# Nanobody designs against a Bacillota xylose isomerase-like TIM barrel domain-containing protein

Target sequence: MASNLQRCKETIEWAGRAGIQTLNMHLNNGIYFTLPHERMWINEQYESEFNKLLFESYSQLYQLADSLDVILSIENTCNFHIPFISRALEMLRKFENFSLTWDVGHDAKVHFKEETVFREYTDRIKHMHLHDCDDKSDHQPLYSGYVPIKDRLHFAENYGLSVVIEVKTSTSLRESVEQIKKNYK

Starting nanobody (both chains are numbered sequentially): QVQLVETGGGSVQAGDSLTLSCAASERIDNFRRMGWYRQVPGKEREPVAALRIVFNKTNYADSVEGRFTISRDNAKNTMYLRMSSLKPEDTAVYYCAALLIGKLSPDDLYWGQGTQVTVSS

Structure prediction before any mutation:
């Protein structure tokens, strides 16, 4: 955690000098054991220490980012629906600059279990990573899978989110843009 | 080369209101910070109000909080300082200042020419 904290600080400082306004951050679930019918995360077993360390780290990171006018945006990585992660988000929400990135493809990989969480934090969402997801993988061209692209674009428009299309190739990007033109107002 | 032009200064009576304007030669979103400073002859320039563009937050000096309001109109590339309940102590030359995205030092601030505000008893 201490060396990761220092590298995060260095990245934030670089972002400030480079004029980058938003950095995406991830919450790591940590080490787990697979039991019959469940996973057991060590950080969940020691949640008080997990939360204490996370709060102390983000206190420093938000203070530094604030001084440099950099938004730290926490992105879902198929984990916002996990209860101890959801509780960590509620703790972090106490920071004035707490901000979220909604990756709609990651959410689709967990059958939209994260959507309810994001809709509780609408005022904190600043950025969206937009890609489709099918039975094979995420990062699929838009309108080629089961992500409700129209709804996600309307959400981004209604709340003024910045959006990045995260597809694998320039061909997929071109196809995605053409599909938006056809299907979105 | 960024240019900032203040307008709206003048002479008023204590208790009056006055609005200053700062027209920028660039889009407001090209700045990370903008603000108003003031200077009384023989004293150092002091901050009055600041606008943090990325977070869309405002800050005020204690002496003006509750009386002055900073705002912006992105379509006109203009920042404003609405000054209410003016006091003789508010008499000063008022300066607009701005810092571009990617600049971190106060030495990189752009300044307007200043506009005089005079408040009579």
């Amino acid at each position: 955690m201490a060396s990761n904290l220092q590298r995060c600080k260095e990245t934030i400082e670089w972002a400030g000098r480079a004029g980058i306004q938003t950095l995406n951050m991830h919450l790591n679930n940590g080490i787990y054991f697979t039991l019959p019918h469940e996973r057991m995360w060590i950080n969940e077993q020691y949640e008080s220490e997990f939360n204490k360390l996370l709060f102390e780290s983000y206190s420093q990171l938000y203070q530094l980012a604030d001084s440099l006018d950099v938004i730290l945006s926490i992105e879902n990585t198929c984990n916002f629906h996990i209860p101890f992660i959801s509780r960590a988000l509620e703790m972090l929400r106490k920071f004035e600059n707490f901000s979220l990135t909604w990756d709609v493809g990651h959410d689709a990989k967990v059958h939209f279990k994260e959507e309810t969480v994001f809709r509780e934090y609408t005022d904190r969402i600043k950025h969206m990573h937009l890609h489709d997801c099918d039975d094979k993988s995420d990062h699929q061209p838009l309108y080629s899978g089961y992500v409700p692209i129209k709804d996600r674009l309307h959400f981004a428009e209604n709340y003024g989110l910045s959006v990045v299309i995260e597809v694998k190739t320039s061909t997929s990007l071109r196809e995605s843009v053409e599909q938006i033109k056809k299907n979105y107002k | 080369q960024v240019q900032l032009v203040e307008t709206g200064g003048g002479s008023v009576q204590a208790g009056d209101s006055l609005t200053l304007s700062c027209a920028a030669s660039e889009r407001i979103d090209n700045f990370r910070r903008m603000g108003w400073y003031r200077q009384v002859p023989g004293k150092e320039r002091e901050p009055v109000a600041a606008l943090r563009i990325v977070f869309n937050k405002t800050n005020y000096a204690d002496s003006v909080e509750g009386r002055f309001t900073i705002s912006r109109d992105n379509a006109k590339n203009t920042m404003y300082l609405r000054m209410s309940s003016l006091k003789p102590e508010d008499t000063a030359v008022y300066y607009c200042a701005a810092l571009l995205i990617g600049k971190l030092s106060p030495d990189d601030l752009y300044w307007g020419q200043g506009t005089q505000v005079t408040v009579s008893s």

All structures and binding effects here are a prediction model's estimates, presumably reasonable but not measured.

1. Arg33Leu/Phe55Ile/Lys57Ile ranks far lower than the starting nanobody, which serves as the reference. In that reference, Arg33 of CDR1 forms a salt bridge with target Asp69 and a hydrogen bond to the Ser67 backbone. In CDR2, Phe55 lies against target Asp66, Asp69, Val70, Ile71 and Asn97, while Lys57 pairs with Glu96 and hydrogen-bonds to Asn97. The new design cannot be placed reliably. Losing two positive charges opposite an acidic surface is a plausible cause, though the three swaps cannot be separated.

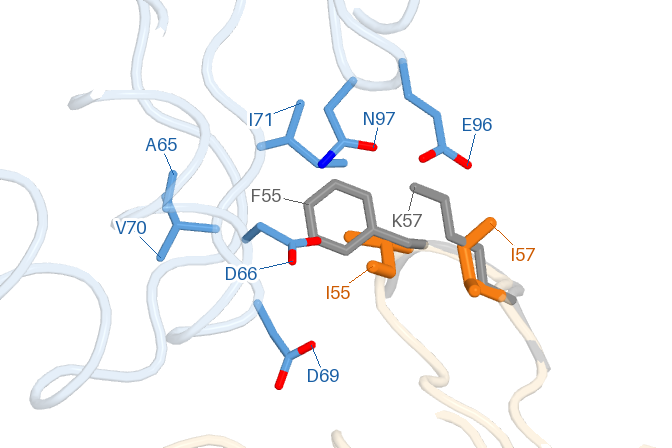
Phe55Ile and Lys57Ile overlaid on the reference pose near target Asp66, Asp69, Ile71 and Glu96, with old side chains gray, new ones orange and target residues blue. Each close-up shows one of several predicted models, with close polar atoms joined by dashes; the text goes by what most predictions agree on, which may be fewer bonds.

2. With Arg52Asn/Gly102Ser/Leu104Tyr, predicted affinity decreases sharply. Arg52 of CDR2 bridges to both Asp66 and Asp69 on the target and hydrogen-bonds to the Asp66 backbone, a role that a short, neutral asparagine is unlikely to fill. In CDR3, Gly102 only grazes target Gly16, Arg17 and Gly19, and Leu104 rests against Gly16, Arg17 and Leu68. The design's binding mode is uncertain, and either loop could be responsible.

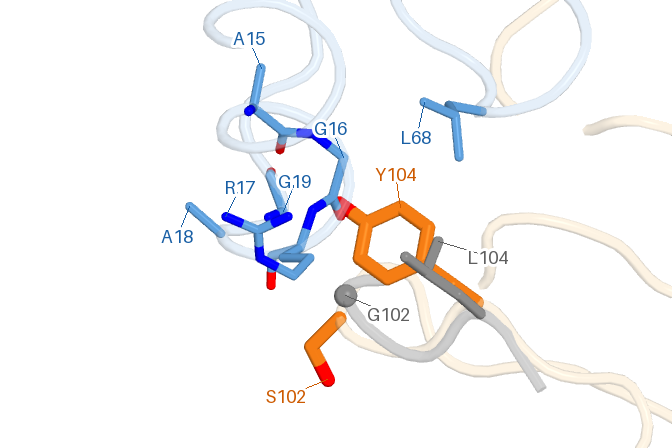
Leu104Tyr and Gly102Ser overlaid on the reference pose near target Gly16, Arg17, Gly19 and Leu68.

3. Arg33Tyr/Gly102Ile/Leu104Met sends computed binding far down. Tyrosine cannot reproduce the salt bridge from Arg33 to target Asp69, and isoleucine adds branched bulk where glycine sat near the target. Methionine keeps position 104 nonpolar, but with no dependable model of the complex its fit is unknown.

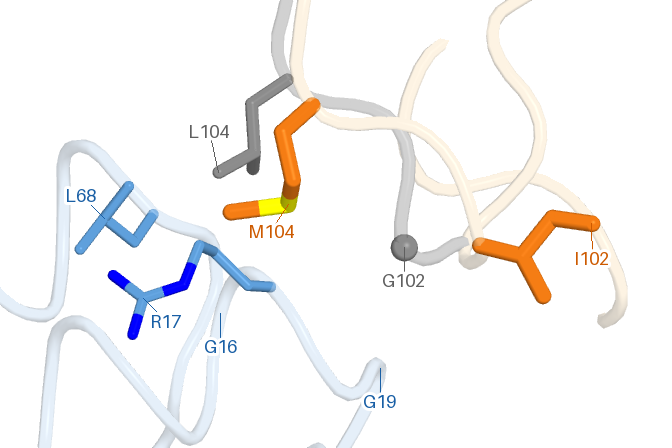
Leu104Met and Gly102Ile overlaid on the reference pose near target Gly16, Arg17, Gly19 and Leu68.

4. Phe55Leu leaves predicted affinity about unchanged. Leucine keeps the contacts with target Asp66, Asp69 and Ile71 and gives up Val70 and Asn97, while the nanobody's Arg32 gains a hydrogen bond to the target's Leu68 backbone. An aromatic ring therefore seems dispensable here. The starting nanobody remains the reference.

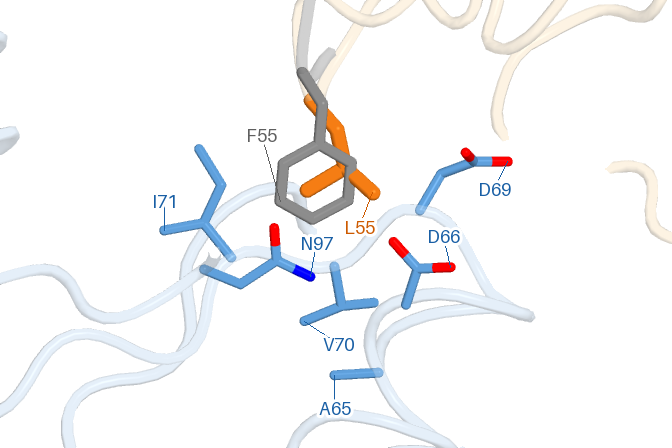
Phe55Leu beside target Asp66, Asp69, Val70, Ile71 and Asn97.

5. Ile101Leu ranks higher and becomes the reference. Isoleucine at this CDR3 position touches target Gly19, whereas leucine leans on Gln21. The two side chains match in size and are both nonpolar, so the gain presumably comes from shape: leucine branches one carbon farther from the backbone.

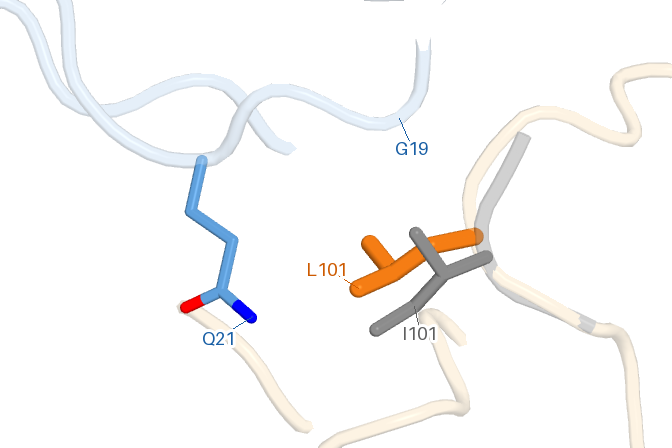
Ile101Leu beside target Gly19 and Gln21.

6. Computed binding goes up with Phe55Leu/Leu104Phe/Leu109Tyr, and all three swaps join Leu101 in the new reference. Leu104, which touched only target Leu68 after design 5, gives way to a ring that also reaches Gly16. Leu55 again contacts target Asp66, Asp69 and Ile71, and position 109 in CDR3 has no lasting contact before or after. The nanobody's Arg32 loses its hydrogen bond to the target's Ser67 backbone. Broader nonpolar contact at 104 is an attractive explanation, but no design isolates that swap.

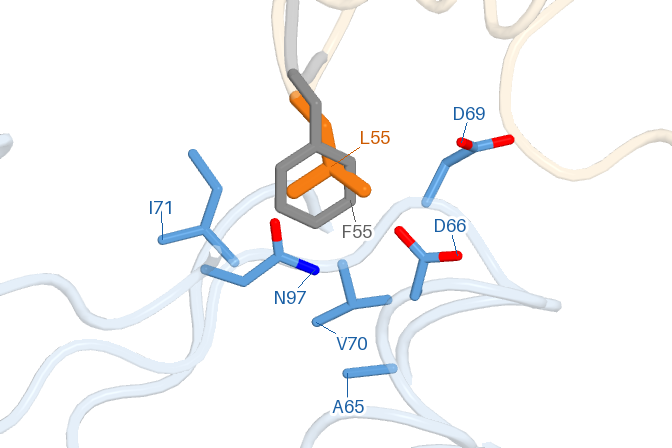
Phe55Leu, one of this design's swaps, beside target Asp66, Asp69 and Ile71.

7. Arg32His/Leu101Gln/Phe104Tyr brings a large decrease in predicted affinity. In the reference, Arg32 of CDR1 lies along target Asp69 and forms a salt bridge with it, Leu101 meets Gln21, and Phe104 covers Gly16 and Leu68. The swaps weaken a charge and add polar groups at two nonpolar positions. No trustworthy placement emerges to show which matters most.

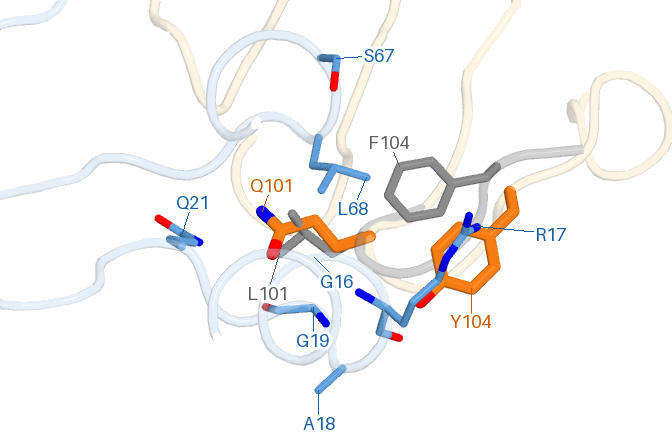
Phe104Tyr and Leu101Gln overlaid on the reference pose near target Gly16, Gly19, Gln21 and Leu68.

8. Arg32His alone also ranks far lower, and again the complex is poorly defined. Histidine is shorter than arginine and mostly uncharged at neutral pH, so it probably cannot sustain the salt bridge to target Asp69. This swap would suffice to account for design 7, which therefore says little about its other two.

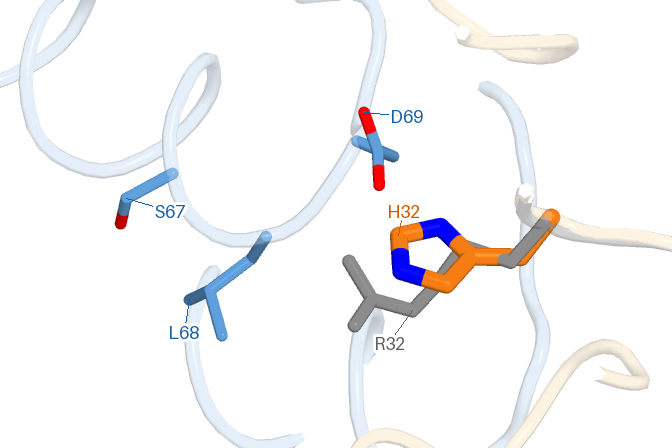
Arg32His overlaid on the reference pose near target Ser67, Leu68 and Asp69.

9. For Arg32Leu/Arg33Ser/Leu55Pro, computed binding falls steeply. Both CDR1 charges that pair with target Asp69 are removed, and proline constrains CDR2 where leucine met target Asp66, Asp69 and Ile71. The model finds no convincing arrangement. The missing arginines could well explain that, leaving proline's own effect unknown.

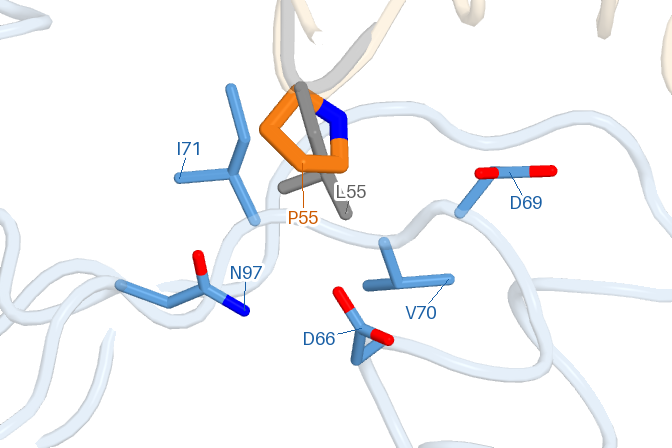
Leu55Pro overlaid on the reference pose near target Asp66, Asp69 and Ile71.

10. Predicted affinity decreases greatly with Arg33Gly. The salt bridge to target Asp69 disappears, and glycine makes no consistent contact in its place. The nanobody's Arg32 regains its hydrogen bond to the target's Ser67 backbone, evidently without compensating. Together with design 8, this suggests that each CDR1 arginine is needed, although glycine may also loosen the loop.

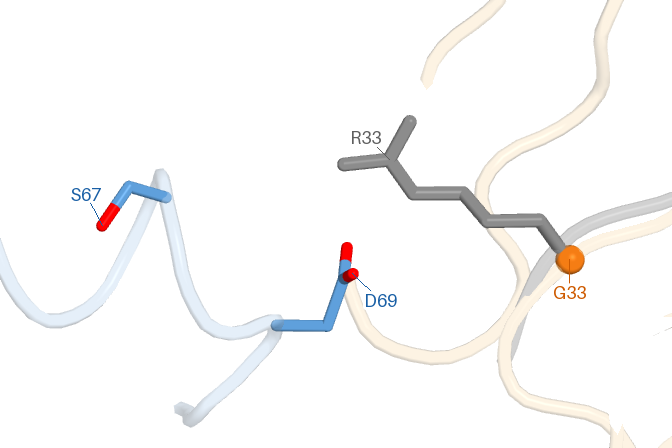
Arg33Gly beside target Ser67 and Asp69.

11. Phe104Asp ranks lower than the reference. Aspartate holds neither of the ring's contacts with target Gly16 and Leu68. Elsewhere, Arg32 recovers its bond to the target's Ser67 backbone and Arg52 settles against target Asp66, while Leu55 loses touch with target Asp69. A short, charged side chain seems poorly suited to this nonpolar patch.

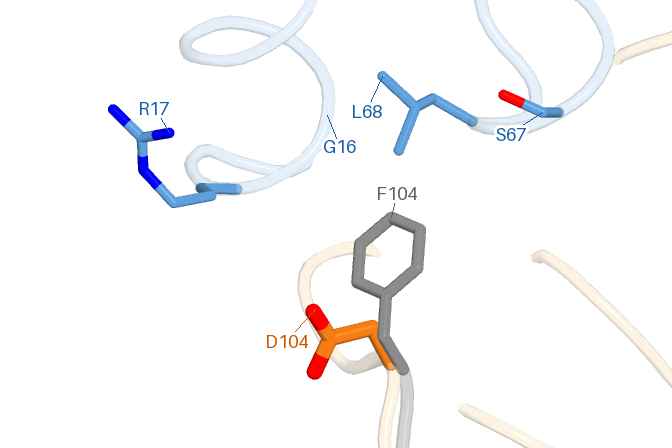
Phe104Asp beside target Gly16, Arg17, Ser67 and Leu68.

12. Under Phe104Tyr, computed binding goes down sharply. The only addition is a hydroxyl on the ring that meets target Gly16 and Leu68, yet the nanobody no longer has a reliable position. The hydroxyl may crowd the site or be buried without a partner, whereas the shorter aspartate could simply stay clear. The contacts cannot settle this. The same tyrosine may have contributed to designs 2 and 7.

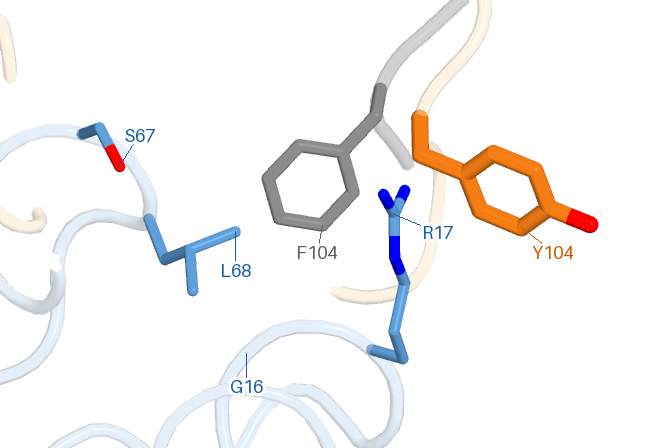
Phe104Tyr overlaid on the reference pose near target Gly16, Arg17, Ser67 and Leu68.

13. Leu55Tyr causes a large drop in predicted affinity. Leucine sits against target Asp66, Asp69 and Ile71, while the tyrosine design yields no credible complex. Phenylalanine served about as well as leucine in the starting nanobody, so the trouble is more likely the hydroxyl's extra length or polarity than the ring.

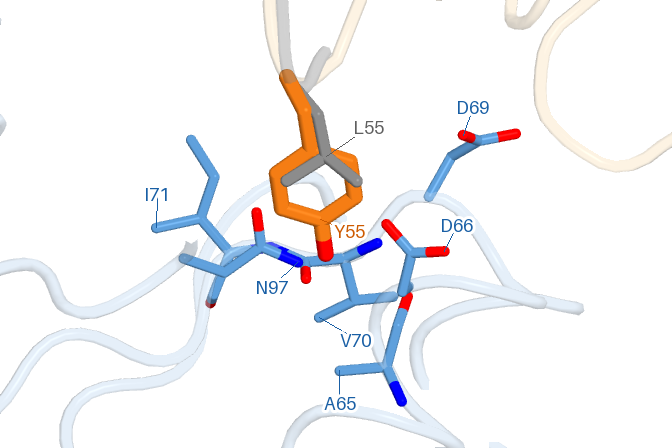
Leu55Tyr overlaid on the reference pose near target Asp66, Asp69, Ile71 and Asn97.

14. Leu101Asn ranks far lower. Asparagine keeps leucine's contact with target Gln21, adds a hydrogen bond to it and touches Gly19 as well, so the contacts do not explain the decline. One possibility is that the new bond fails to repay the cost of stripping water from the amide.

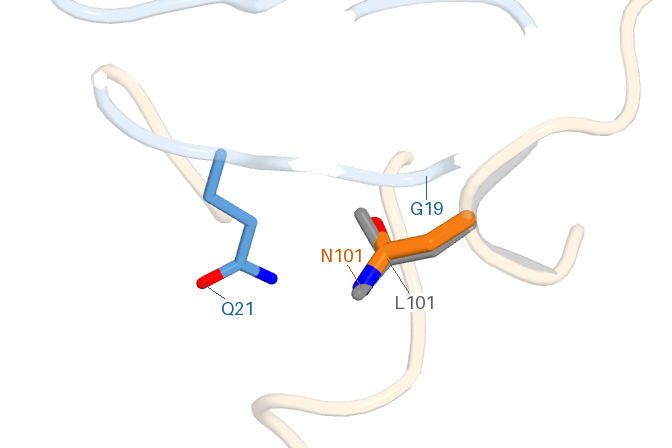
Leu101Asn beside target Gly19 and Gln21.

15. Computed binding also goes far down with Leu101Tyr. Where leucine met only target Gln21, tyrosine spreads across Gly19, Ile20 and Gln21 and hydrogen-bonds to the backbones of Ile20 and Asp69. The nanobody's Arg52 also gains close contact with target Asp66. Again the richer contacts give no reason for the loss, though a bulky, partly polar side chain may be costly to accommodate.

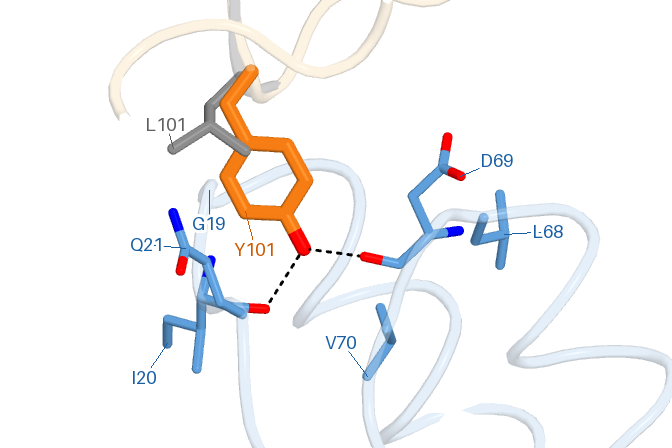
Leu101Tyr beside target Gly19, Ile20, Gln21 and Asp69.

16. Arg32Glu/Leu101Gly/Gly102Thr decreases predicted affinity by a wide margin. Glutamate puts a negative charge where arginine paired with target Asp69, glycine removes the side chain that met target Gln21, and threonine adds bulk near target Gly16, Arg17 and Gly19. The binding mode is unresolved. Charge repulsion is a likely contributor, but the swaps cannot be judged individually.

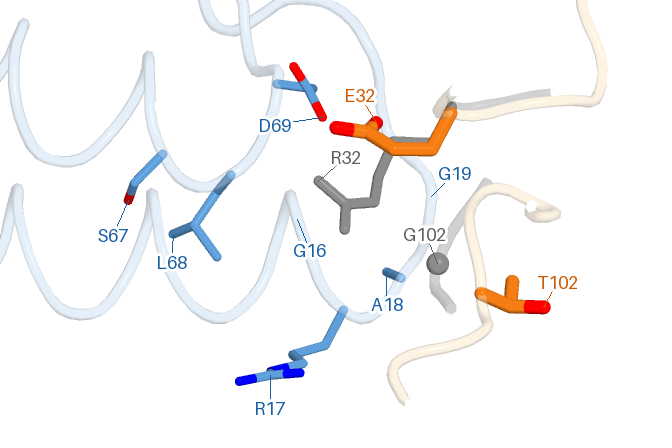
Arg32Glu and Gly102Thr overlaid on the reference pose near target Gly16, Arg17, Gly19 and Asp69.

17. Leu101Ile, a return to the starting residue, ranks lower. Isoleucine touches target Gly19 as well as Gln21, but the backbone of the nanobody's Asp29, in CDR1, loses its hydrogen bond to Gln21. This agrees with design 5 and suggests that leucine's shape lets both loops engage that glutamine.

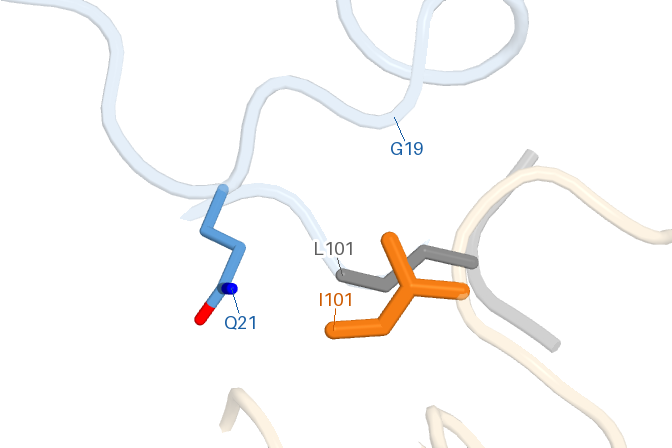
Leu101Ile beside target Gly19 and Gln21.

The best design overall is design 6, which differs from the start by Phe55Leu/Ile101Leu/Leu104Phe/Leu109Tyr. It ranks far higher than the starting nanobody, and its interface is predicted with moderate confidence.

Final nanobody: QVQLVETGGGSVQAGDSLTLSCAASERIDNFRRMGWYRQVPGKEREPVAALRIVLNKTNYADSVEGRFTISRDNAKNTMYLRMSSLKPEDTAVYYCAALLLGKFSPDDYYWGQGTQVTVSS

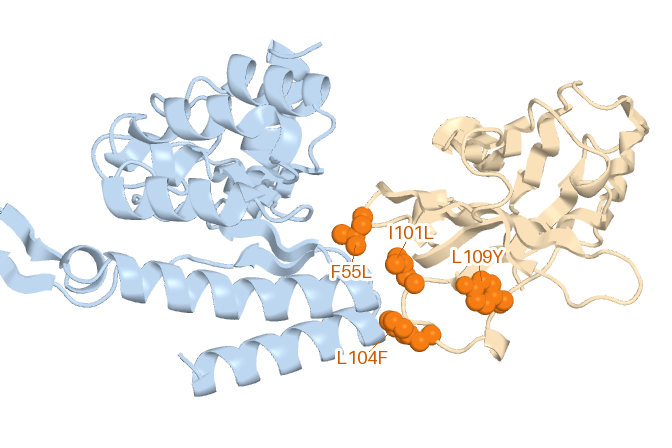
The whole final complex, with the target pale blue, the nanobody pale orange and the side chains that differ from the start as orange spheres.

Against this target, the predictions favor positive charge around Asp66 and Asp69, flanked by well-fitting nonpolar side chains. The nanobody's Arg32 and Arg33 both pair with target Asp69, and replacing either alone is very costly in the model. Arg52 bridges target Asp66 and Asp69, while Lys57 reaches Asp66, Glu96 and Asn97. Both look worth keeping, though neither was swapped alone.

Among the nanobody's nonpolar positions, the predictions favor leucine at 101 against target Gln21, phenylalanine at 104 over Gly16 and Leu68, and leucine or phenylalanine at 55 beside Ile71. Val54 contacts target Gln21, Asp69 and Ile71 but is untested, and the contribution of Tyr109 is unknown. Gly102 was replaced only alongside other swaps, so its tolerance remains open.

The predictions argue against removing either CDR1 arginine, and against tyrosine at 55, 101 or 104, asparagine or isoleucine at 101, and aspartate at 104. At position 101 especially, they favor leucine's shape and nonpolar character over extra contacts or hydrogen bonds.